A minibinder for ribosomal RNA large subunit methyltransferase H

A tryptophan sits on one helix of our target, ribosomal RNA large subunit methyltransferase H, in a site it shares with a tyrosine, several charged residues and a stretch rich in methionine and proline. All the structures and binding effects here come from computation, with nothing measured.

The target: MKIRILTIGQKMPAWVLTGFEDYFKRIQPFVQTQVIELPMAKRGKNDSDADILKYCQIEGESILAALKPNEVLIALEVGGRELSTEKLADTMKSWMLEGHDIALAIGGPDGLSDQVRKAAAWHWSLSKLTMPHPMVRILLIEQLYRAMSINHNHPYHRA

The starting binder: GEKDKEEFEELIKEFEKVFPDNGTPEQREFLVKRFRRMDLNIAKKIVKNLIEWLKEQGPDKVKFVAV

Predicted starting complex, target first:
Amino acid sequence: MKIRILTIGQKMPAWVLTGFEDYFKRIQPFVQTQVIELPMAKRGKNDSDADILKYCQIEGESILAALKPNEVLIALEVGGRELSTEKLADTMKSWMLEGHDIALAIGGPDGLSDQVRKAAAWHWSLSKLTMPHPMVRILLIEQLYRAMSINHNHPYHRA
Amino acid sequence: GEKDKEEFEELIKEFEKVFPDNGTPEQREFLVKRFRRMDLNIAKKIVKNLIEWLKEQGPDKVKFVAV
């Protein structure tokens, strides 16, 4: 099983990624994980709803183009299912047993396009509360690591 | 250690001061709760990086997303 995080946002300063990298490195012994950063469409100053929709469509096309054959696409979005850490751990165990390759999609600041949402096998919500966009990938990798810590009896999950 | 916990709490105080005006206390407290559950040394790095990023964005430039 491989997990690929397909995330909109290439121009994060290196220091912003430091916390992500810690969990990203820690998860590798449990599950092969990659991050694929894709370009964020450039926003204007006074964008209309139609402009925002167009930016999401451009970003969505990049996500779908980066998808590999036979990957199970999962969309991260507020309308998705919330998972406890324990339920996420069970889900990841099922992915491993079934030999699935997983693509987790993180949209840009205005969310995922309808095209990505329709292509996804299912939708996952990290939080109903909003957060600064760069935090999304950090909380995602921390949650994946915490779930894998449960599956591997690692003390991180508060064993 | 105790020094690391003190440094983390100082970072949390700084984060709370720089948290964007277009954000809410609930969003701030949600993030603080998540940081407190993380490994201490990793949480310190994340909070430090987030503070630096927030200072660079300027007022009202931070995009908040629900996922």
């Amino acid at each position: 099983m491989k997990i690929r995080i397909l995330t909109i946002g290439q121009k994060m300063p290196a220091w912003v990624l430091t916390g992500f990298e810690d969990y990203f490195k820690r998860i590798q012994p449990f599950v092969q994980t990659q991050v694929i950063e894709l370009p964020m469409a450039k926003r204007g100053k006074n964008d209309s709803d139609a402009d925002i929709l167009k930016y999401c469509q451009i970003e969505g096309e990049s996500i779908l183009a980066a998808l590999k054959p036979n990957e199970v696409l999962i969309a991260l979005e507020v309308g998705g299912r919330e998972l406890s850490t324990e339920k996420l751990a069970d889900t990841m165990k099922s992915w491993m047993l079934e030999g699935h390759d997983i693509a987790l999609a993180i949209g840009g600041p205005d969310g995922l396009s309808d095209q990505v949402r329709k292509a996804a096998a299912w939708h996952w919500s990290l939080s109903k509360l909003t957060m600064p966009h760069p935090m999304v990938r950090i909380l995602l990798i921390e949650q994946l690591y915490r779930a894998m810590s449960i599956n591997h009896n690692h003390p991180y999950h508060r064993a | 250690g105790e020094k690391d916990k003190e440094e983390f709490e100082e970072l949390i105080k700084e984060f709370e001061k720089v948290f964007p005006d277009n954000g809410t206390p609930e969003q701030r407290e949600f993030l603080v709760k998540r940081f407190r559950r993380m490994d201490l040394n990793i949480a310190k790095k994340i909070v430090k990086n987030l503070i630096e990023w927030l200072k660079e964005q300027g007022p009202d430039k931070v995009k908040f997303v629900a996922v």

The binder meets the site with its second and third helices, the loop between them and its tail. Each mutant is made from the running best, initially this starting design.

Would you expect valine in place of Phe30, with arginine in place of Val62, to loosen the binder's hold? Yes, the predicted hold loosens. On the second helix, Phe30 lies against the target's Ser127, Leu129 and Leu139, while valine reaches only Leu129. In the tail, arginine gives up Val62's contact with target Pro132. Either loss of packing could be responsible.

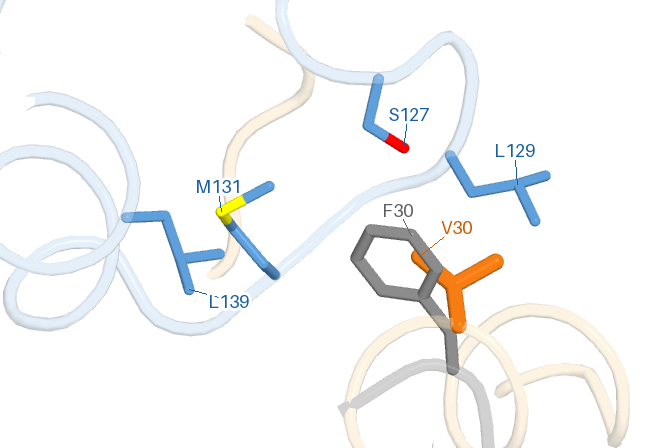
Valine in place of Phe30 near target Ser127, Leu129 and Leu139, with the old side chain gray, the new one orange and target residues blue. Only one of the repeated predictions is pictured each time, with dashes for its possible hydrogen bonds; a bond that most other predictions lack is treated as absent in the text.

Are valine in place of Met38 and serine in place of Ile42 likely to hurt the interaction? Yes, the prediction is that they hurt it badly. Valine, in the connecting loop, still touches the target's Tyr23 and Glu142. Serine, on the third helix, keeps target Tyr23 and trades Asp22 for a hydrogen bond to Arg26. Two smaller side chains probably cover the tyrosine less well.

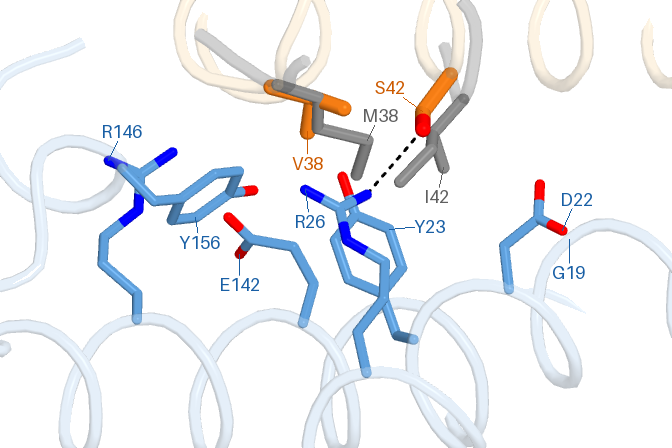
Valine in place of Met38 and serine in place of Ile42, near target Asp22, Tyr23, Arg26 and Glu142.

How do lysine in place of Glu52 and glycine in place of Ala66 change binding? They boost predicted binding, and both carry forward. Position 52, on the third helix, has no lasting target contact either way, and in the tail, glycine only grazes the target's Val78 and Thr130, where alanine rests. These contacts do not explain the gain.

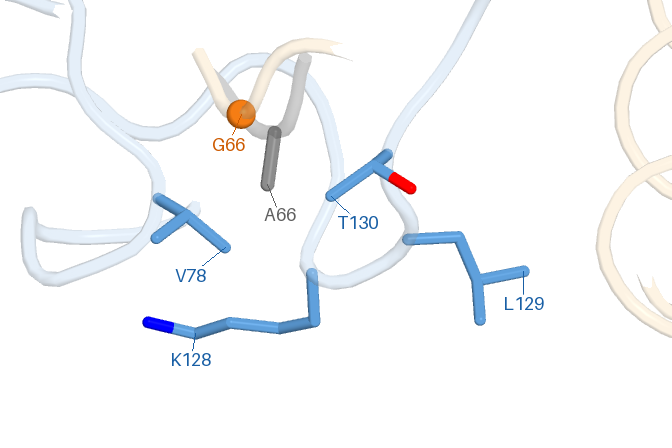
Glycine in place of Ala66, near target Val78 and Thr130.

Does the mutant with asparagine in place of Arg34 lose or gain affinity? Neither, as modelled, so arginine stays. Asparagine still leans from the second helix onto the target's Leu139, but drops a hydrogen bond to its backbone and a salt bridge with Glu142. Those bonds appear dispensable here.

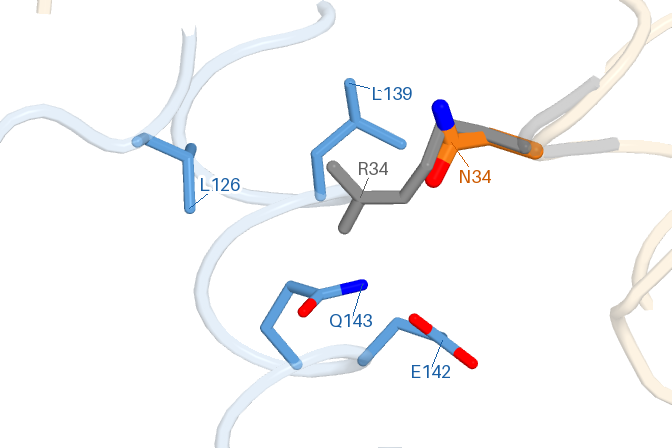
Asparagine in place of Arg34, near target Leu139 and Glu142.

Would you expect phenylalanine in place of Lys45 to loosen the hold? No, the computed hold tightens, and phenylalanine joins the running best. This third-helix position exchanges a salt bridge with the target's Asp22 for packing against Trp15 and Thr18. Burying a ring beside tryptophan plausibly pays more than a charge pair competing with water. The binder's Arg37 also gains bonds to target Glu142 and Gln143.

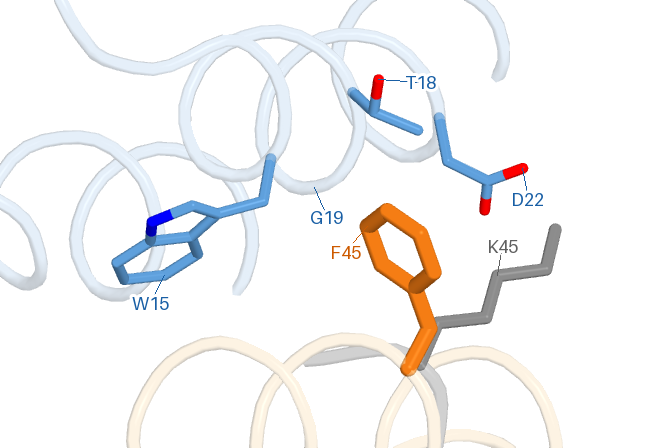
Phenylalanine in place of Lys45, near target Trp15, Thr18 and Asp22.

Is valine in place of Trp53 likely to hurt the interaction? Yes, it is expected to. From the third helix, Trp53 spans the target's Trp15 and Pro134, whereas valine touches only Trp15. Bridging the two seems to need a broad side chain.

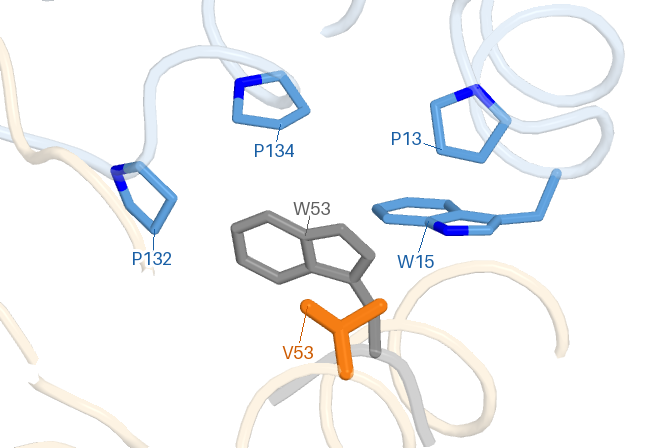
Valine in place of Trp53, near target Trp15 and Pro134.

What do proline in place of Phe35 and methionine in place of Leu50 do to binding? They erode predicted binding severely. Both original residues touch the target's Met135, and neither replacement does, though methionine keeps Trp15. Proline, lacking a backbone amide hydrogen, may also distort the second helix, where nearby Arg37 loses its bonds to target Glu142 and Gln143.

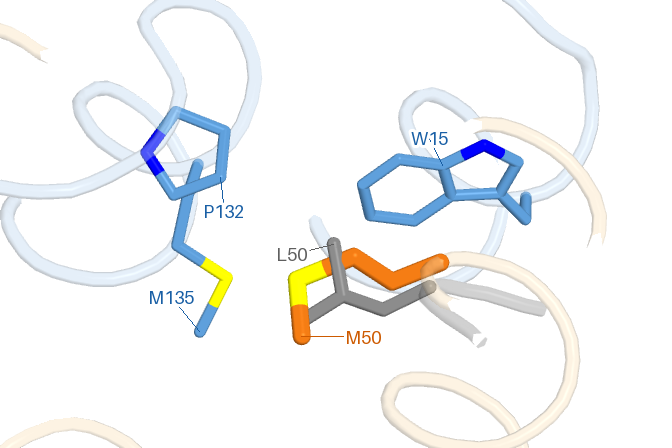
Methionine in place of Leu50, near target Trp15 and Met135.

With tyrosine in place of Arg37 and alanine in place of Val67, is affinity lost or gained? Predicted affinity is about level, and neither is kept. On the second helix, tyrosine sheds arginine's bonds to the target's Glu142 and Gln143. At the tail's tip, alanine loses packing against target Leu76, Leu126 and Met131. Both positions retain their backbone hydrogen bonds, which may explain the tolerance.

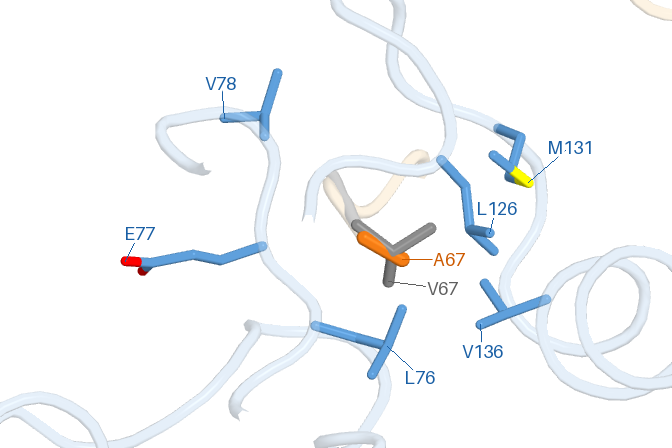
Alanine in place of Val67, near target Leu76, Leu126, Met131 and Val136.

Would isoleucine in place of Asn22, with glycine in place of Lys61, loosen the hold? No, the modelled hold tightens, and both carry forward. Neither position, in the first helix and tail respectively, steadily touches the target before or after. The binder's Gln27 trades contact with target Leu129 for a hydrogen bond to Thr130's backbone, but the cause of the gain is unclear.

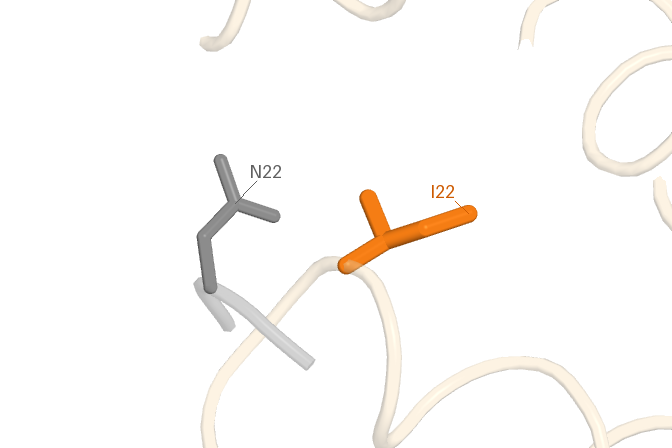
Isoleucine in place of Asn22, with the old binder laid onto the new pose and no target residue close enough to draw.

Should phenylalanine in place of Val65 hurt the interaction? No, the predicted interaction stays about the same, and valine remains. The ring keeps this tail position's contacts with the target's Pro109 and His133 and its backbone bond to Met131, adding Met40, Gly108 and Val136. Meanwhile binder Lys63 leaves target Pro109. Touching more residues need not help.

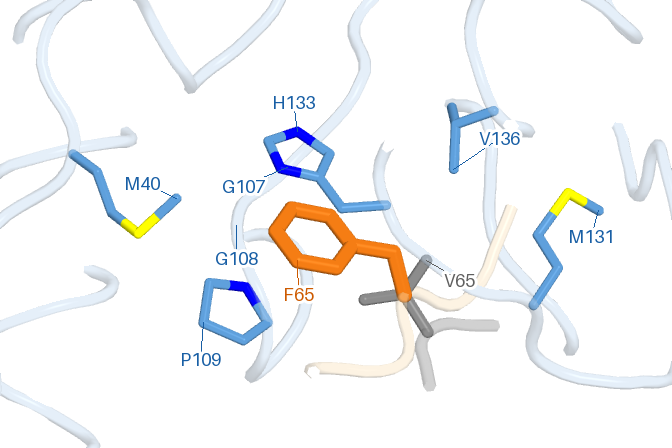
Phenylalanine in place of Val65, near target Met40, Pro109, His133 and Val136.

How does binding respond to glutamate in place of Arg37 and valine in place of Ile46? Computed binding is essentially unchanged, so the running best stands. Glutamate loses arginine's side-chain contacts but keeps the backbone hydrogen bond to the target's Arg146. On the third helix, valine holds target Met135 and swaps Gly19 for Ile138, apparently an adequate hydrophobic stand-in.

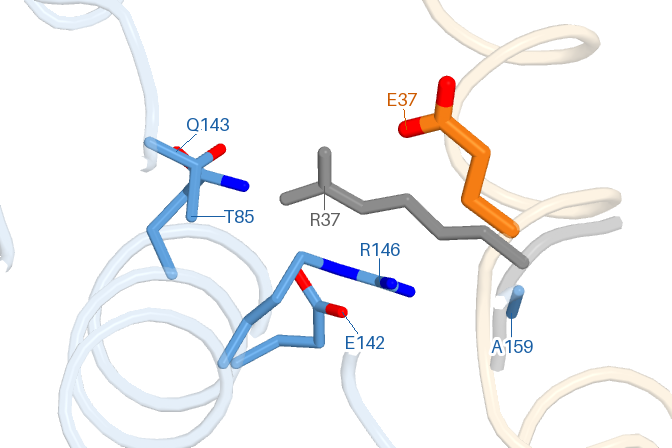
Glutamate in place of Arg37, near target Glu142, Gln143 and Arg146.

Does the mutant with serine in place of Leu31 and leucine in place of Met38 lose or gain affinity? It loses a great deal of predicted affinity. Leu31, on the second helix, only brushes the target's Pro132 and Leu139, and serine loses even that. Leu38 retains target Tyr23 and Glu142. Methionine's flexible shape may matter, or Leu31 may support its helix, since neighboring Phe30 slips off target Leu139.

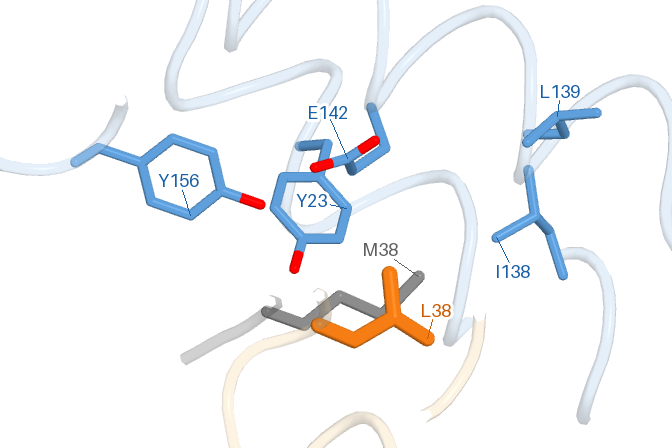
Leucine in place of Met38, near target Tyr23 and Glu142.

Would you expect threonine in place of Val65 to loosen the hold? No, the predicted hold is much the same, and valine stays. Threonine, similar in shape but polar, adds a hydrogen bond to the target's His133 and exchanges Pro109 for Gly108 and Val136. The backbone bond to target Met131 again survives, and perhaps matters more than the side chain.

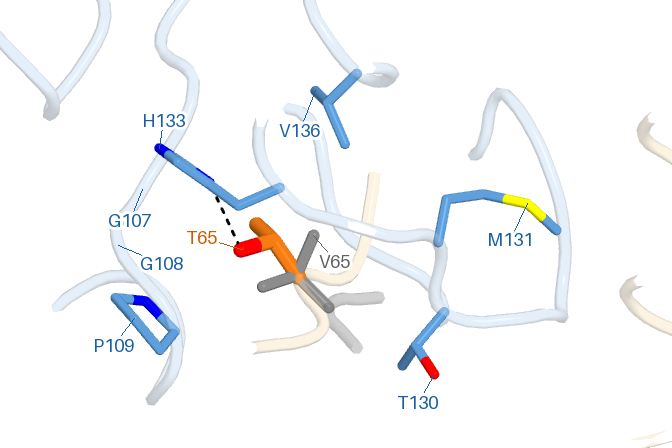
Threonine in place of Val65, near target Gly108, Met131 and His133.

Are tyrosine in place of Leu50 and arginine in place of Lys63 likely to hurt? Yes, the modelled interaction weakens. On the third helix, tyrosine keeps the target's Trp15 and Met135 and reaches Pro132, which binder Val62 loses. In the tail, arginine preserves lysine's contacts but comes close to target Arg43, another positive charge. Crowding, repulsion or both could be at work.

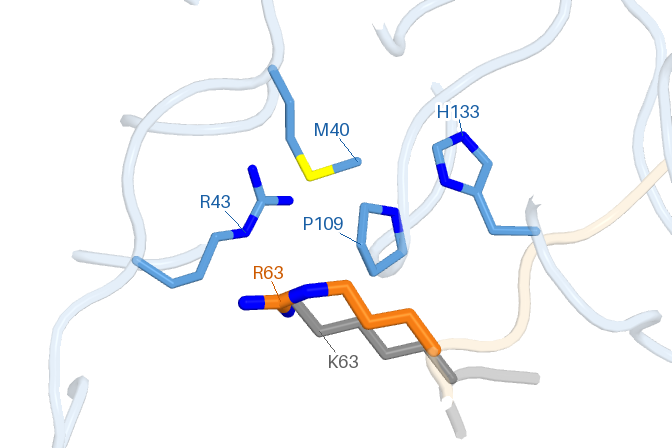
Arginine in place of Lys63, near target Arg43, Pro109 and His133.

How do asparagine in place of Met38 and threonine in place of Phe45 change binding? They erode it sharply in the prediction. Asparagine hydrogen-bonds to the target's Tyr23 but loses methionine's packing against Glu142. Threonine leaves target Trp15 and scarcely reaches Thr18. Lost nonpolar cover at both spots is a likely cause.

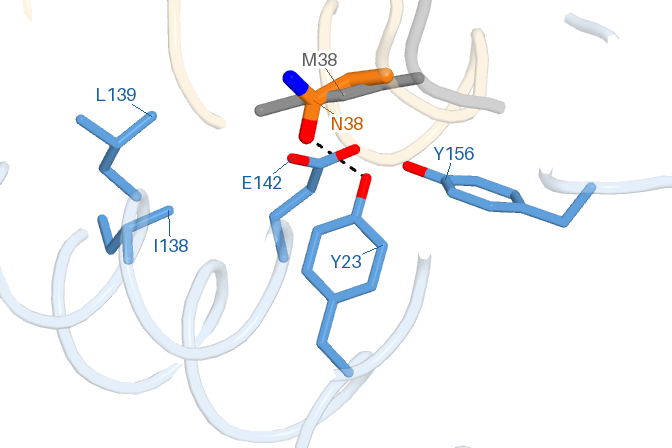
Asparagine in place of Met38, near target Tyr23 and Glu142.

With proline in place of both Leu50 and Phe64, is affinity lost or gained? Predicted affinity falls steeply. Leu50 normally meets the target's Trp15 and Met135, and Phe64 lies along Thr130, Met131 and Pro132. This mutant cannot be placed reliably on the target, so its contacts are unknown. The prolines may disrupt the third helix and the tail's backbone pairing.

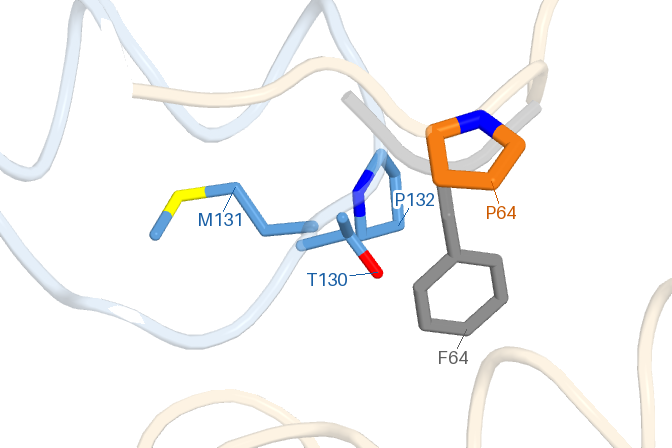
Proline in place of Phe64, with target Thr130, Met131 and Pro132.

Would you expect aspartate in place of Asn49 to loosen the hold? Yes, the computed hold loosens. Both side chains rest against the target's Trp15 from the third helix, but a charge is probably costlier to shield from water there. The neighboring Leu50 also loses target Met135.

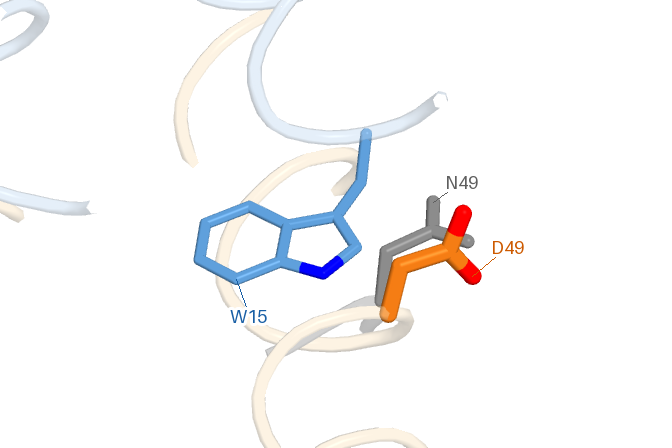
Aspartate in place of Asn49, near target Trp15.

The best design overall therefore carries Ile22, Phe45, Lys52, Gly61 and Gly66. It is predicted to bind far better than the start, with a confidently modelled interface.

Its sequence: GEKDKEEFEELIKEFEKVFPDIGTPEQREFLVKRFRRMDLNIAKFIVKNLIKWLKEQGPDGVKFVGV

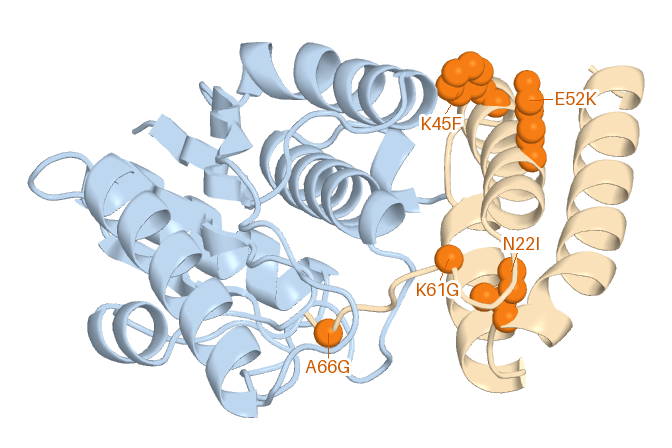
The whole final complex, with the target pale blue, the binder pale orange and side chains that differ from the start as orange spheres.

So what does this target want? The predictions favor broad, uncharged cover for its Trp15, supplied by aromatic rings at binder positions 45 and 53 and neutral asparagine at 49. Paired substitutions suggest, less certainly, keeping the binder's Phe35 and Leu50 against target Met135, its Met38 and Ile42 against target Tyr23, and its Phe30, with Leu31 next door, against target Leu129 and Leu139. Lys52 with Gly66, and Ile22 with Gly61, are favored as pairs, for unclear reasons.

The binder's tail appears to rely on backbone pairing, leaving latitude in the side chains at 65 and 67, and either Arg34 or Arg37 can give up its salt bridge at little predicted cost. The predictions argue against stripping bulk from the main hydrophobic contacts or putting negative charge at 49 and, more tentatively, against proline in the contact helices or tail and positive charge close to the target's Arg43.